# Antibody mutations against a DUF3107 domain-containing protein

The target is a DUF3107 domain-containing protein from Actinomycetes.

Target sequence: MEVKIGVLHTGREITIESEAAPEEVERAVSDSVASGSPLRLVDAKGTVFLVPAAVVGYVEIGSARKGGVGFGNL

Starting antibody, heavy and light variable domains, with residues numbered sequentially along each chain: VH: EVKLDETGGGLVQPGRPMKLSCVASGFTFSESVMNWVRQSPEKGLEWVAQILSKEDNYETYYSDSVKGRFTISRDDSKSSVYLQMNNLRVEDMGIYYCTGFELVYQYWGQGTSVTVSS VL: DVVMTQTPLSLPVSLGDQASISCRSSQSFKKYIIFPDIRWYLQKPGQSPKVLIYKVSNRDSGVPDRFSGSGSGTDFTLKISRVEAEDLGVYFCSQEFRHILTFGGGTKLEIK

Here is the predicted structure of the unmutated complex.
């Protein structure tokens, strides 16, 4: 499952290949917003991503994976 | 203290160009995201353009109302952001604000007035 | 394109009253987009906008705690618990999403 995190006031979008269920990602985002703790996600390789809650602009969950090439609006 | 100072406004005839400048101090300008926002009685606050930092390749974004006519640019060595406005129209008149983001913090200039009149 | 609908257009109050200003975003939320950057500003005559609230509910530095922001989804609220004379002016909301800033039409807070 592909998770995209838009970082506030940048051109950057963090893309994470997560093996978590969509509901687990939604909970992690909700917990980060509620607590003010960093958003913590782990990719399929075990890499930990920590994003300070204050700079998260959006999270897009369950984006289609296309194997490295996308034509999209962005 | 943080300061944003817009200059370059004034009276201009429709169809003519004008360039606005904004000089920043008191924050890390090179890491900031800079915007122009205009205000008129008819339309209120209206976003015009955005330019990203060097780290994000100075990418630019424009409102549909100005696309193709306006160009935002920046010079980090002078802590400055610019708005080149070509083919000005009466609906472009208003107070133009330079506003910027240092992470979550947002700063506004005092504004410069642009009057477009035949 | 996002439209921010702000209500009321004018809000007459007495000093010491509670005031509440609403902002609704036309942003269509995809299942997977969760928190827009909603901001609130006060503009006094002849001045530029001053930031009050960022990211829905966070007060900017030096903003009194009588100002509070709340909301979720498409509906957001600014509350002033006890209006003071210095709070009079025009309030704006804004949303930033994917590099596009959109502002509400404004709410004039004025004395009855």
């Amino acid at each position: 499952m592909e998770v995209k995190i838009g970082v506030l006031h940048t051109g950057r979008e963090i893309t994470i290949e997560s093996e978590a269920a969509p509901e687990e990602v939604e909970r992690a985002v909700s917990d980060s917003v509620a607590s003010g703790s960093p958003l913590r996600l782990v990719d399929a390789k075990g890499t930990v991503f920590l994003v300070p809650a204050a700079v998260v602009g959006y999270v897009e969950i369950g984006s289609a994976r296309k194997g490295g090439v996308g034509f999209g609006n962005l | 203290e943080v300061k944003l100072d817009e200059t370059g406004g004034g009276l201009v005839q429709p169809g003519r160009p004008m360039k606005l400048s904004c000089v920043a101090s008191g924050f890390t300008f090179s890491e900031s995201v800079m915007n122009w926002v205009r205000q008129s009685p008819e339309k209120g606050l209206e976003w015009v353009a955005q330019i990203l930092s060097k780290e994000d390749n100075y990418e630019t974004y424009y409102s549909d109302s100005v696309k193709g006519r306006f160009t935002i640019s920046r010079d980090d060595s002078k802590s400055s952001v610019y708005l080149q406005m070509n083919n000005l129209r009466v609906e472009d008149m208003g107070i133009y604000y330079c506003t910027g983001f240092e992470l979550v913090y947002q700063y506004w200039g005092q504004g410069t007035s642009v009057t477009v009149s035949s | 394109d996002v439209v921010m609908t702000q209500t009321p257009l004018s809000l007459p109050v007495s000093l010491g009253d509670q005031a509440s200003i609403s902002c609704r975003s036309s942003q269509s939320f995809k299942k997977y987009i969760i928190f827009p950057d909603i901001r609130w500003y006060l503009q006094k005559p002849g001045q530029s906008p001053k930031v009050l609230i960022y990211k829905v509910s966070n007060r900017d530095s030096g903003v009194p705690d009588r100002f509070s922001g709340s909301g979720s989804g498409t509906d957001f609220t600014l509350k002033i618990s006890r209006v003071e004379a210095e709070d009079l002016g025009v309030y704006f909301c804004s949303q930033e999403f994917r590099h596009i800033l959109t502002f509400g039409g404004g709410t004039k807070l004025e004395i009855k």

Every structure and every binding effect below is computed, taken from how a structure prediction model scores the interface, and none of it is measured.

## Light I34T

Due to light I34T, the predicted interaction is undisturbed, and the working design stays as it was. Light I34 sits in CDR-L1, where its greasy side chain rests against V29 of the target. T34 is smaller and more polar. It gives up V29 and is left with only slight contact with the target's G57 and Y58. A likely reading is that the V29 contact contributes little in this pose, so losing it costs little.

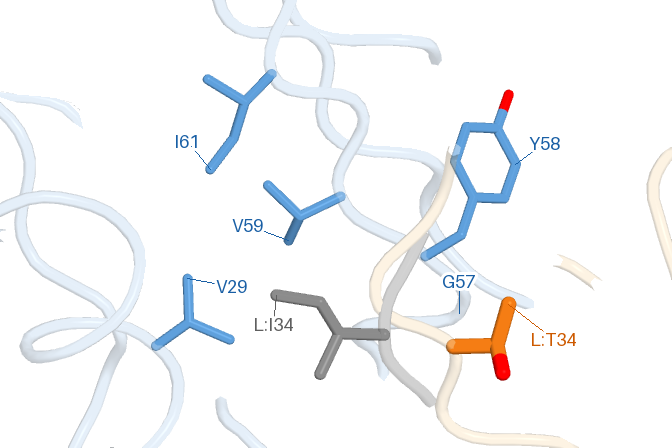
Light I34T with target residues V29, G57, Y58, V59 and I61; the old side chain is gray, the new one orange and the target's residues blue. Here and below, any dashes link polar atoms that lie close in one sampled model; the text counts only contacts that most of the models share.

## Light D37M

Summary line: light D37M and predicted binding to the target. Direction: none. The variant isn't carried forward. In the working design, light D37, also in CDR-L1, touches L8 of the target and hydrogen-bonds to the target's H9. M37 keeps the L8 contact, but its side chain can't replace that hydrogen bond. Elsewhere, heavy L103 picks up a backbone hydrogen bond to H9, which may offset the loss.

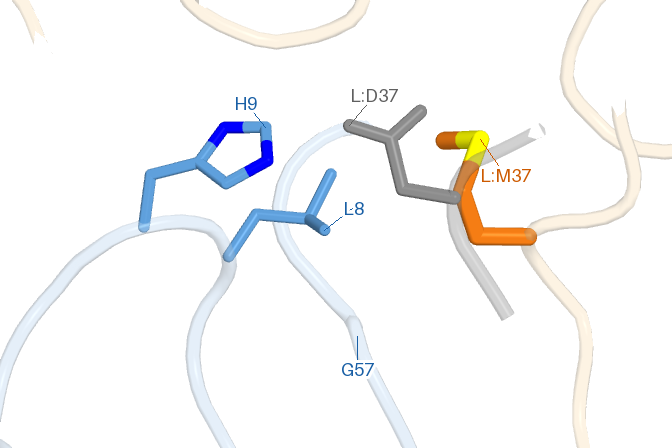
Light D37M with target residues L8, H9 and G57.

## Heavy L52G, light Y32E/I33P/R39A

Against the working design, the heavy L52G, light Y32E/I33P/R39A variant is predicted to lose on affinity, so it is dropped. Before the change, light Y32 lies against E60 and I61 of the target, light I33 shares a backbone-to-backbone hydrogen bond with V59, and light R39 hydrogen-bonds to H9. Heavy L52, in CDR-H2, has only marginal contact with T10 and G11. Afterward, the model can't place any of the four new residues reliably. Y32E is a plausible contributor, since it puts a negative charge close to the target's acidic E60, but the four mutations arrive together and can't be separated.

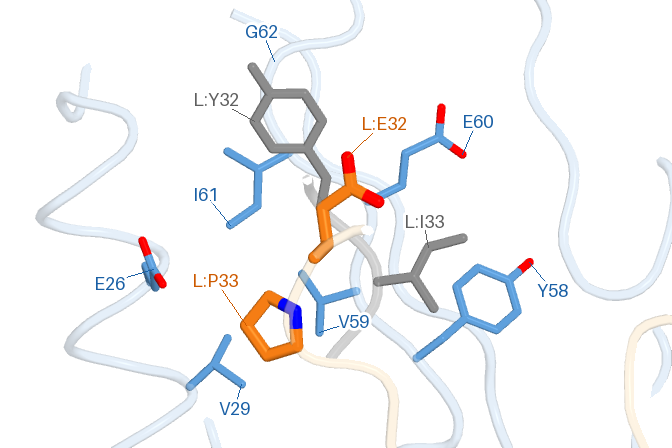
Light Y32E and I33P with target residues E26, V29, Y58, V59, E60, I61 and G62.

## Light F29Q/F97Y

Due to light F29Q/F97Y, the predicted interaction is reinforced, and this variant becomes the working design. Light residue 97 is in CDR-L3. F97 rests on Y58 of the target; Y97 keeps that contact and adds a hydrogen bond to E60. Light residue 29, in CDR-L1, has no steady contact with the target before or after. That makes the new hydroxyl at 97 the more obvious explanation, but the pose also shifts, with light F35 leaving V29, V33 and V56, and neither mutation is tested alone here.

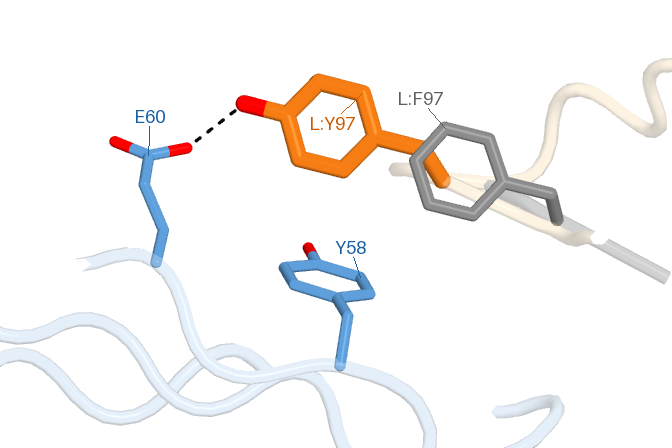
Light F97Y with target residues Y58 and E60.

## Light I34V/D37E

Summary line: light I34V/D37E and predicted binding to the target. Direction: none. The working design is kept. In the shifted pose, light I34 touches the target's E26, V29 and V59 and shares a backbone-to-backbone hydrogen bond with V59. V34 is slightly smaller and loses only the side-chain contact with V59. E37 stays against L8 just as D37 does. Both swaps preserve the character of the side chain, greasy for greasy and acid for acid, which probably explains the flat result.

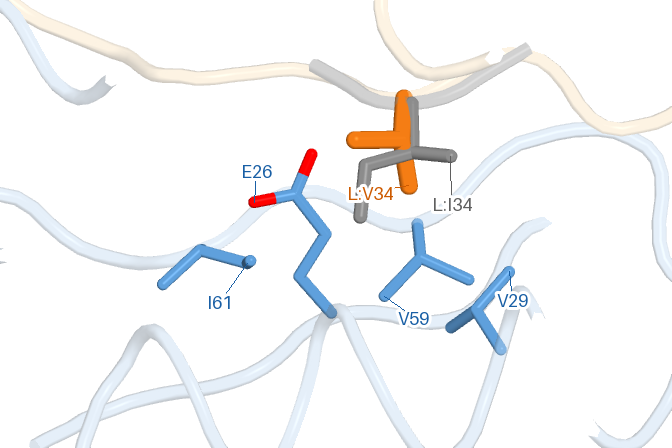
Light I34V with target residues E26, V29, V59 and I61.

## Heavy F101K, light R98K

Against the working design, the heavy F101K, light R98K variant is predicted to lose on affinity, and it goes no further. Heavy F101, in CDR-H3, rests against H9 of the target, while K101 has only weak contact there. In CDR-L3, light R98 has a salt bridge with E13 and lies on Y58, with the target's like-charged K4 nearby. K98 keeps the E13 salt bridge and gains one with E60, but leaves Y58. Swapping an aromatic ring for a charged chain beside H9 may be the costly part, though this pair alone can't show it.

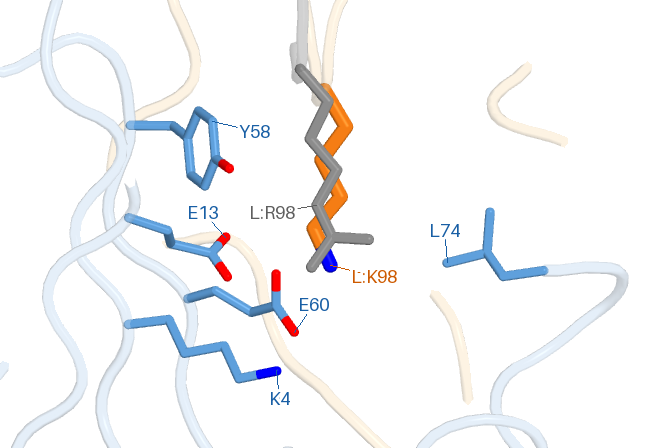
Light R98K with target residues K4, E13, Y58, E60 and L74.

## Light Y32W

Due to light Y32W, the predicted interaction is undisturbed, so the working design carries on without it. Light Y32 now hydrogen-bonds to E26 and touches E26 and I61 of the target. W32 loses the hydrogen bond but reaches P22 as well, and the backbone-to-backbone hydrogen bond with I61 survives. A larger aromatic surface plausibly makes up for the missing hydroxyl.

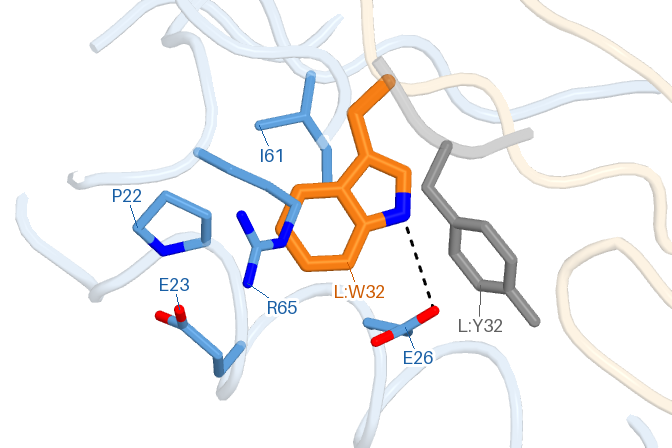
Light Y32W with target residues P22, E23, E26, I61 and R65.

## Light P36L

Summary line: light P36L and predicted binding to the target. Direction: upward, by a large margin. The variant becomes the working design. Light P36, in CDR-L1, touches only Y58 of the target. L36 lies instead against V29, V56 and G57, and it shares a backbone-to-backbone hydrogen bond with G57. Leucine has the backbone N-H that proline lacks, along with a greasy side chain that suits the valines, so both features may contribute. The neighboring light D37 also gains a backbone-to-backbone hydrogen bond with G57.

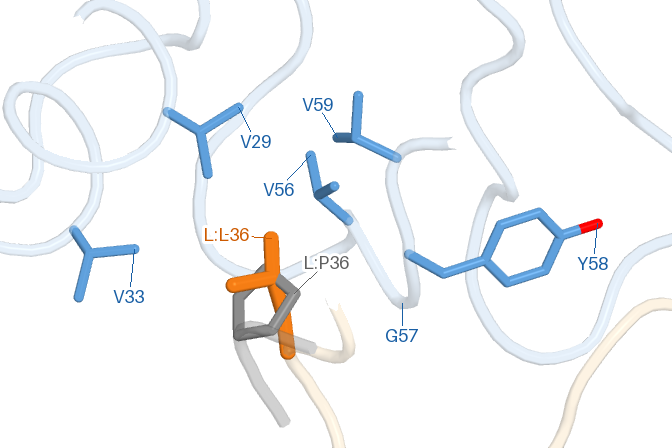
Light P36L with target residues V29, V33, V56, G57, Y58 and V59.

## Light R98K

Against the working design, the light R98K variant is predicted to tie on affinity, and it isn't adopted. Light R98 holds a salt bridge with the target's E13, again with K4 close by. K98 keeps that salt bridge and adds one with E60. Both side chains are positively charged, which fits an acidic patch and probably explains the tie. With R98K neutral on its own here, suspicion for the earlier loss alongside heavy F101K leans toward F101K, although the working design has changed in between.

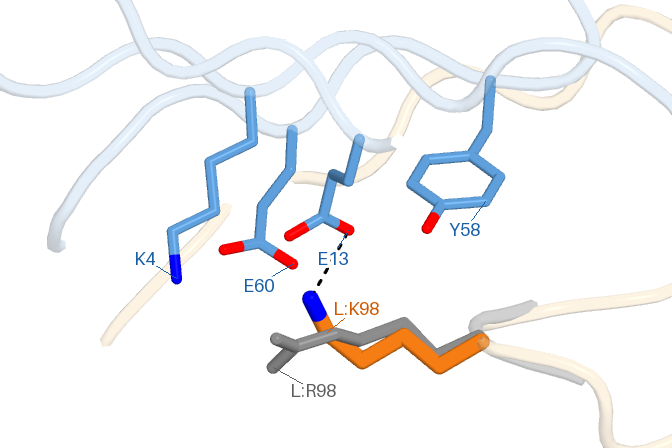
Light R98K with target residues K4, E13, Y58 and E60.

## Light K31L

Due to light K31L, the predicted interaction is undermined, and the working design stands. Light K31, in CDR-L1, lies against E60 of the target. L31 stays in the same place but carries no charge. The likely reason for the loss is that a positive side chain suits acidic E60 better than a greasy one does. Light E96 also loses its hydrogen bond to H9 in this model.

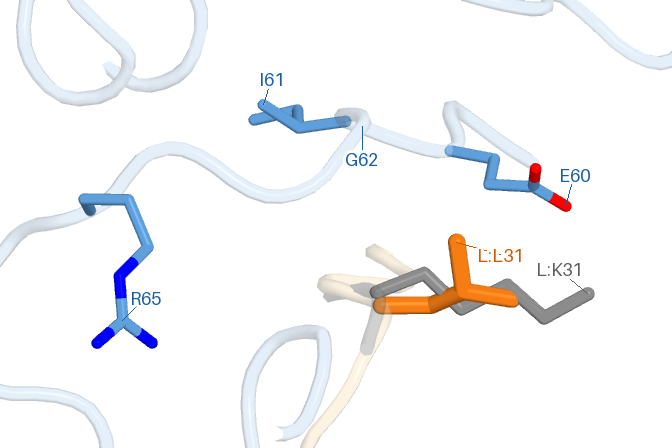
Light K31L with target residues E60, I61, G62 and R65.

## Light I34F

Summary line: light I34F and predicted binding to the target. Direction: downward. The variant is set aside. Light I34 touches E26 and V29 of the target and shares a backbone-to-backbone hydrogen bond with V59. F34 keeps all of this and adds contact with V59 and I61, so the contacts alone don't explain the loss. Size is one possibility, because phenylalanine is bulkier than the isoleucine, valine and threonine seen at this position so far.

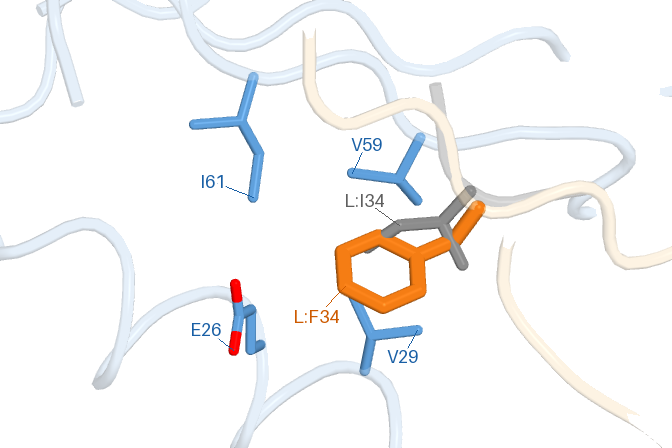
Light I34F with target residues E26, V29, V59 and I61.

## Light K30L/F35N/D37Y/E96Q

Against the working design, the light K30L/F35N/D37Y/E96Q variant is predicted to lose heavily on affinity, so nothing is carried forward. The contacts near the mutations look healthy: N35 touches Y58 of the target, Y37 adds hydrogen bonds to the backbone of L8 and H9, and Q96 keeps the E96 hydrogen bond to H9. On the heavy chain, D56 trades its T10 and G11 contacts for a salt bridge with R12, and L103 loses its backbone hydrogen bond to H9. Those shifts hardly account for so large a drop, and the four mutations can't be told apart.

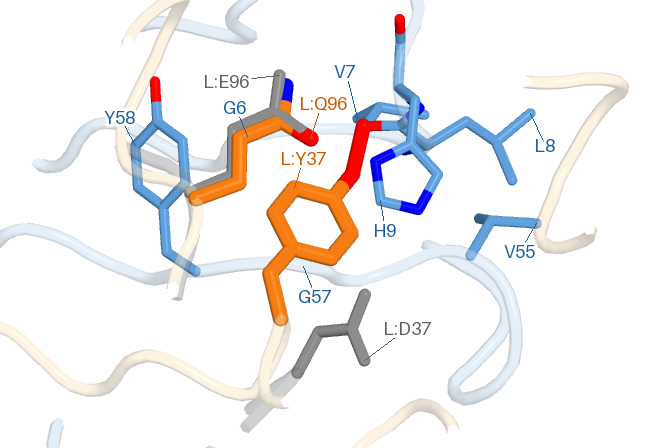
Light D37Y and E96Q with target residues G6, V7, L8, H9, V55, G57 and Y58.

## Light K31H/I33M/I34F/Y97H

Due to light K31H/I33M/I34F/Y97H, the predicted interaction is badly undermined, and the working design remains. H31 still touches E60 of the target and gains a hydrogen bond to it. M33 touches Y58 as well as E60, where I33 touches E60 alone. H97 keeps the hydrogen bond to E60 and the contact with Y58. I34F already counts as a loss on its own, so it probably contributes, but the contacts don't show why the whole set falls so far.

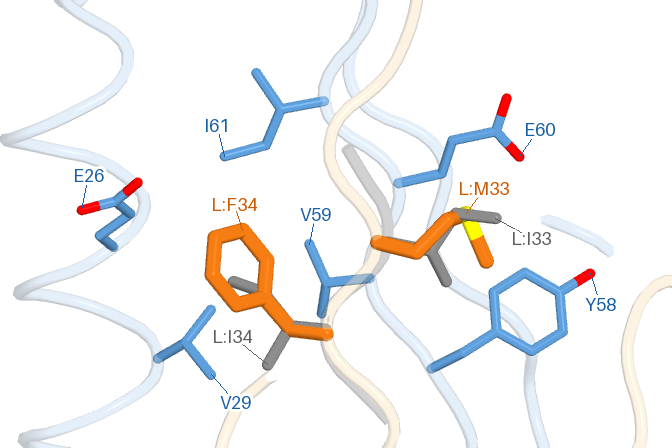
Light I34F and I33M with target residues E26, V29, Y58, V59, E60 and I61.

## Heavy F101Y, light I33W/D37E/Y97L

Summary line: heavy F101Y, light I33W/D37E/Y97L and predicted binding to the target. Direction: downward, by a large margin. The variant is discarded. Heavy Y101 still rests against H9 of the target, W33 adds Y58 to its E60 contact, and E37 gains a hydrogen bond to H9. The clear local loss is at light 97, where L97 stays on Y58 but gives up both the contact with E60 and the hydrogen bond to it. Leucine has no polar group to offer E60, a likely part of the cost, though not one isolated here.

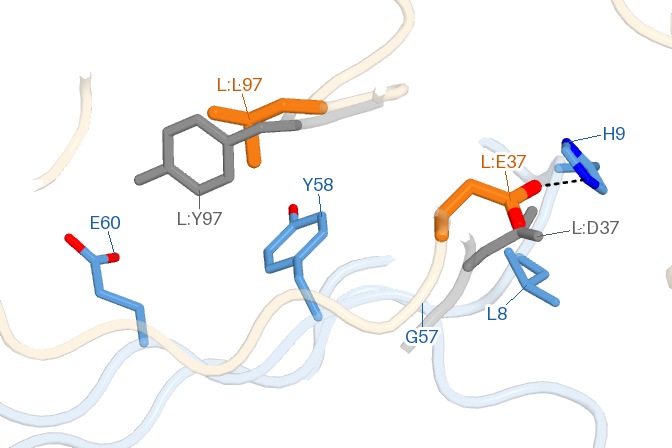
Light D37E and Y97L with target residues L8, H9, G57, Y58 and E60.

## Light L36S/D37E

Against the working design, the light L36S/D37E variant is predicted to lose heavily on affinity, and the working design is unchanged. S36 keeps the backbone-to-backbone hydrogen bond with G57 of the target and adds side-chain hydrogen bonds to the backbone of V56 and G57, but its contact with V29 disappears. E37 holds on to what D37 has. Serine is small and polar beside greasy valines, so losing leucine's side chain is the likelier cause, even though the two mutations come as a pair.

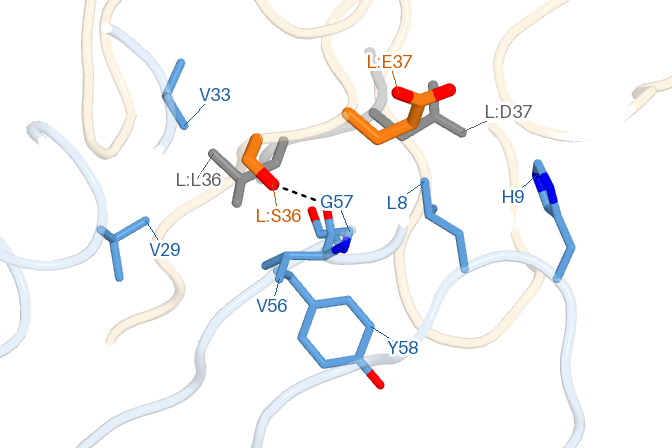
Light L36S and D37E with target residues L8, H9, V29, V33, V56, G57 and Y58.

## Heavy V33H

Due to heavy V33H, the predicted interaction is undisturbed, and the mutation isn't kept. Heavy V33, in CDR-H1, rests against H9 of the target, whereas H33 touches T10 instead. Light H99 gains contact with G11, while light E96 loses its hydrogen bond to H9. These small exchanges may simply cancel out.

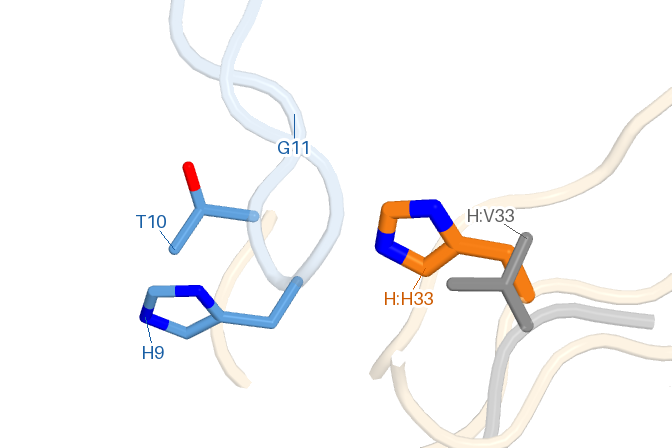
Heavy V33H with target residues H9, T10 and G11.

## Heavy L103G, light Y32W/F35L/R98K

Summary line: heavy L103G, light Y32W/F35L/R98K and predicted binding to the target. Direction: upward. This variant becomes the working design. W32 now spreads over P22, E23, E26, I61, A64 and R65 of the target, with backbone-to-backbone hydrogen bonds to I61 and S63. K98 has salt bridges with both E13 and E60. Light L35 touches G57 and Y58 as faintly as F35 does, and heavy G103, in CDR-H3, loses the backbone hydrogen bond to H9. The broad aromatic surface at 32 is a reasonable candidate for the gain, but Y32W and R98K each tie when tried alone in earlier designs, so the credit belongs to the set.

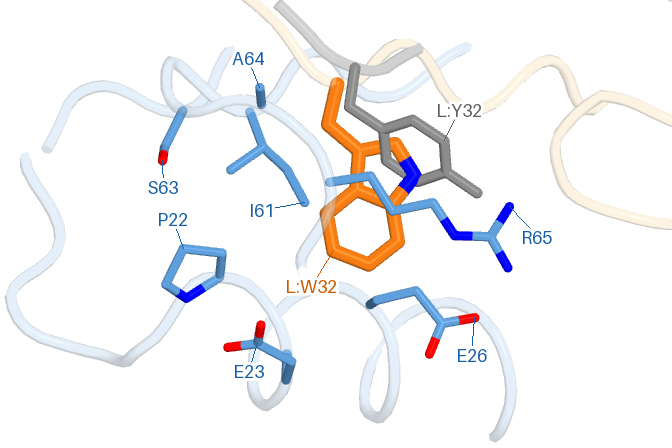
Light Y32W with target residues P22, E23, E26, I61, S63, A64 and R65.

## Heavy F101W

Against the working design, the heavy F101W variant is predicted to tie on affinity, so F101 stays. Both F101 and W101 rest against H9 of the target, and W101 adds a hydrogen bond to it. Light K55, in CDR-L2, loses its hydrogen bond to the backbone of A54. Keeping an aromatic ring beside H9 probably keeps the result level.

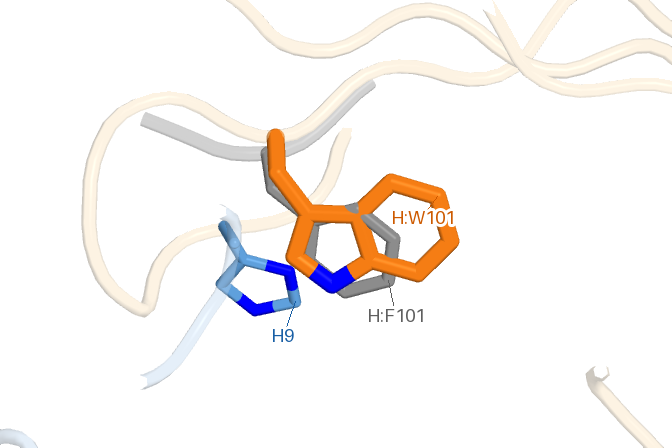
Heavy F101W with target residue H9.

## The best design

The best design overall is the working design as it stands after this last trial. It combines heavy L103G with light F29Q, Y32W, F35L, P36L, F97Y and R98K, and it is predicted to bind far better than the starting antibody, with an interface the model places confidently.

Final sequence: VH: EVKLDETGGGLVQPGRPMKLSCVASGFTFSESVMNWVRQSPEKGLEWVAQILSKEDNYETYYSDSVKGRFTISRDDSKSSVYLQMNNLRVEDMGIYYCTGFEGVYQYWGQGTSVTVSS VL: DVVMTQTPLSLPVSLGDQASISCRSSQSQKKWIILLDIRWYLQKPGQSPKVLIYKVSNRDSGVPDRFSGSGSGTDFTLKISRVEAEDLGVYFCSQEYKHILTFGGGTKLEIK

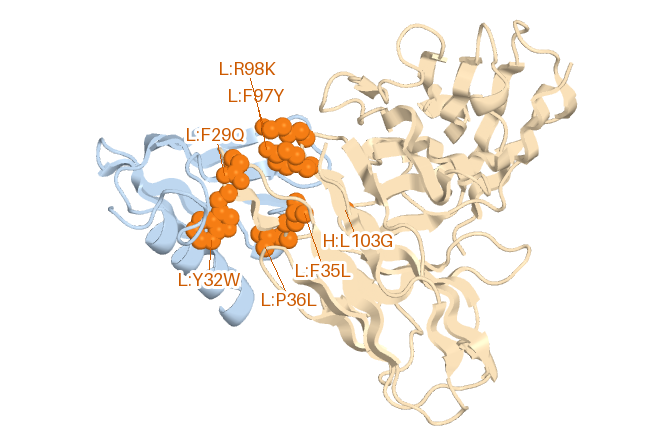
The whole final complex, with the target in pale blue, the binder in pale orange and the side chains that differ from the start as orange spheres.

## What this target wants from a binder

The predictions favor a light chain that does most of the work through CDR-L1. Light 36 has the clearest lesson: a greasy leucine suits V29, V56 and G57 of the target, while proline is much weaker and serine, tested with D37E, falls far behind. At light 34, isoleucine, valine and threonine all look acceptable, but phenylalanine is best avoided.

The target's E13 and E60 call for positive charge. Lysine is favored over leucine at light 31, and either lysine or arginine serves at light 98, despite K4 nearby. Tyrosine at light 97 pairs contact with Y58 and a hydrogen bond to E60, though its benefit is never isolated. At light 32, a large aromatic side chain fits beside P22, E26 and I61, while a glutamate is a poor bet so close to the target's own acids.

Around H9, an aromatic side chain at heavy 101 is the safer choice, and lysine there is suspect. Heavy 33 and light 37 tolerate some change. Several of the heaviest predicted losses come from changing many contact positions at once, even where the local contacts look good, so mutations here are best tested singly before they are combined.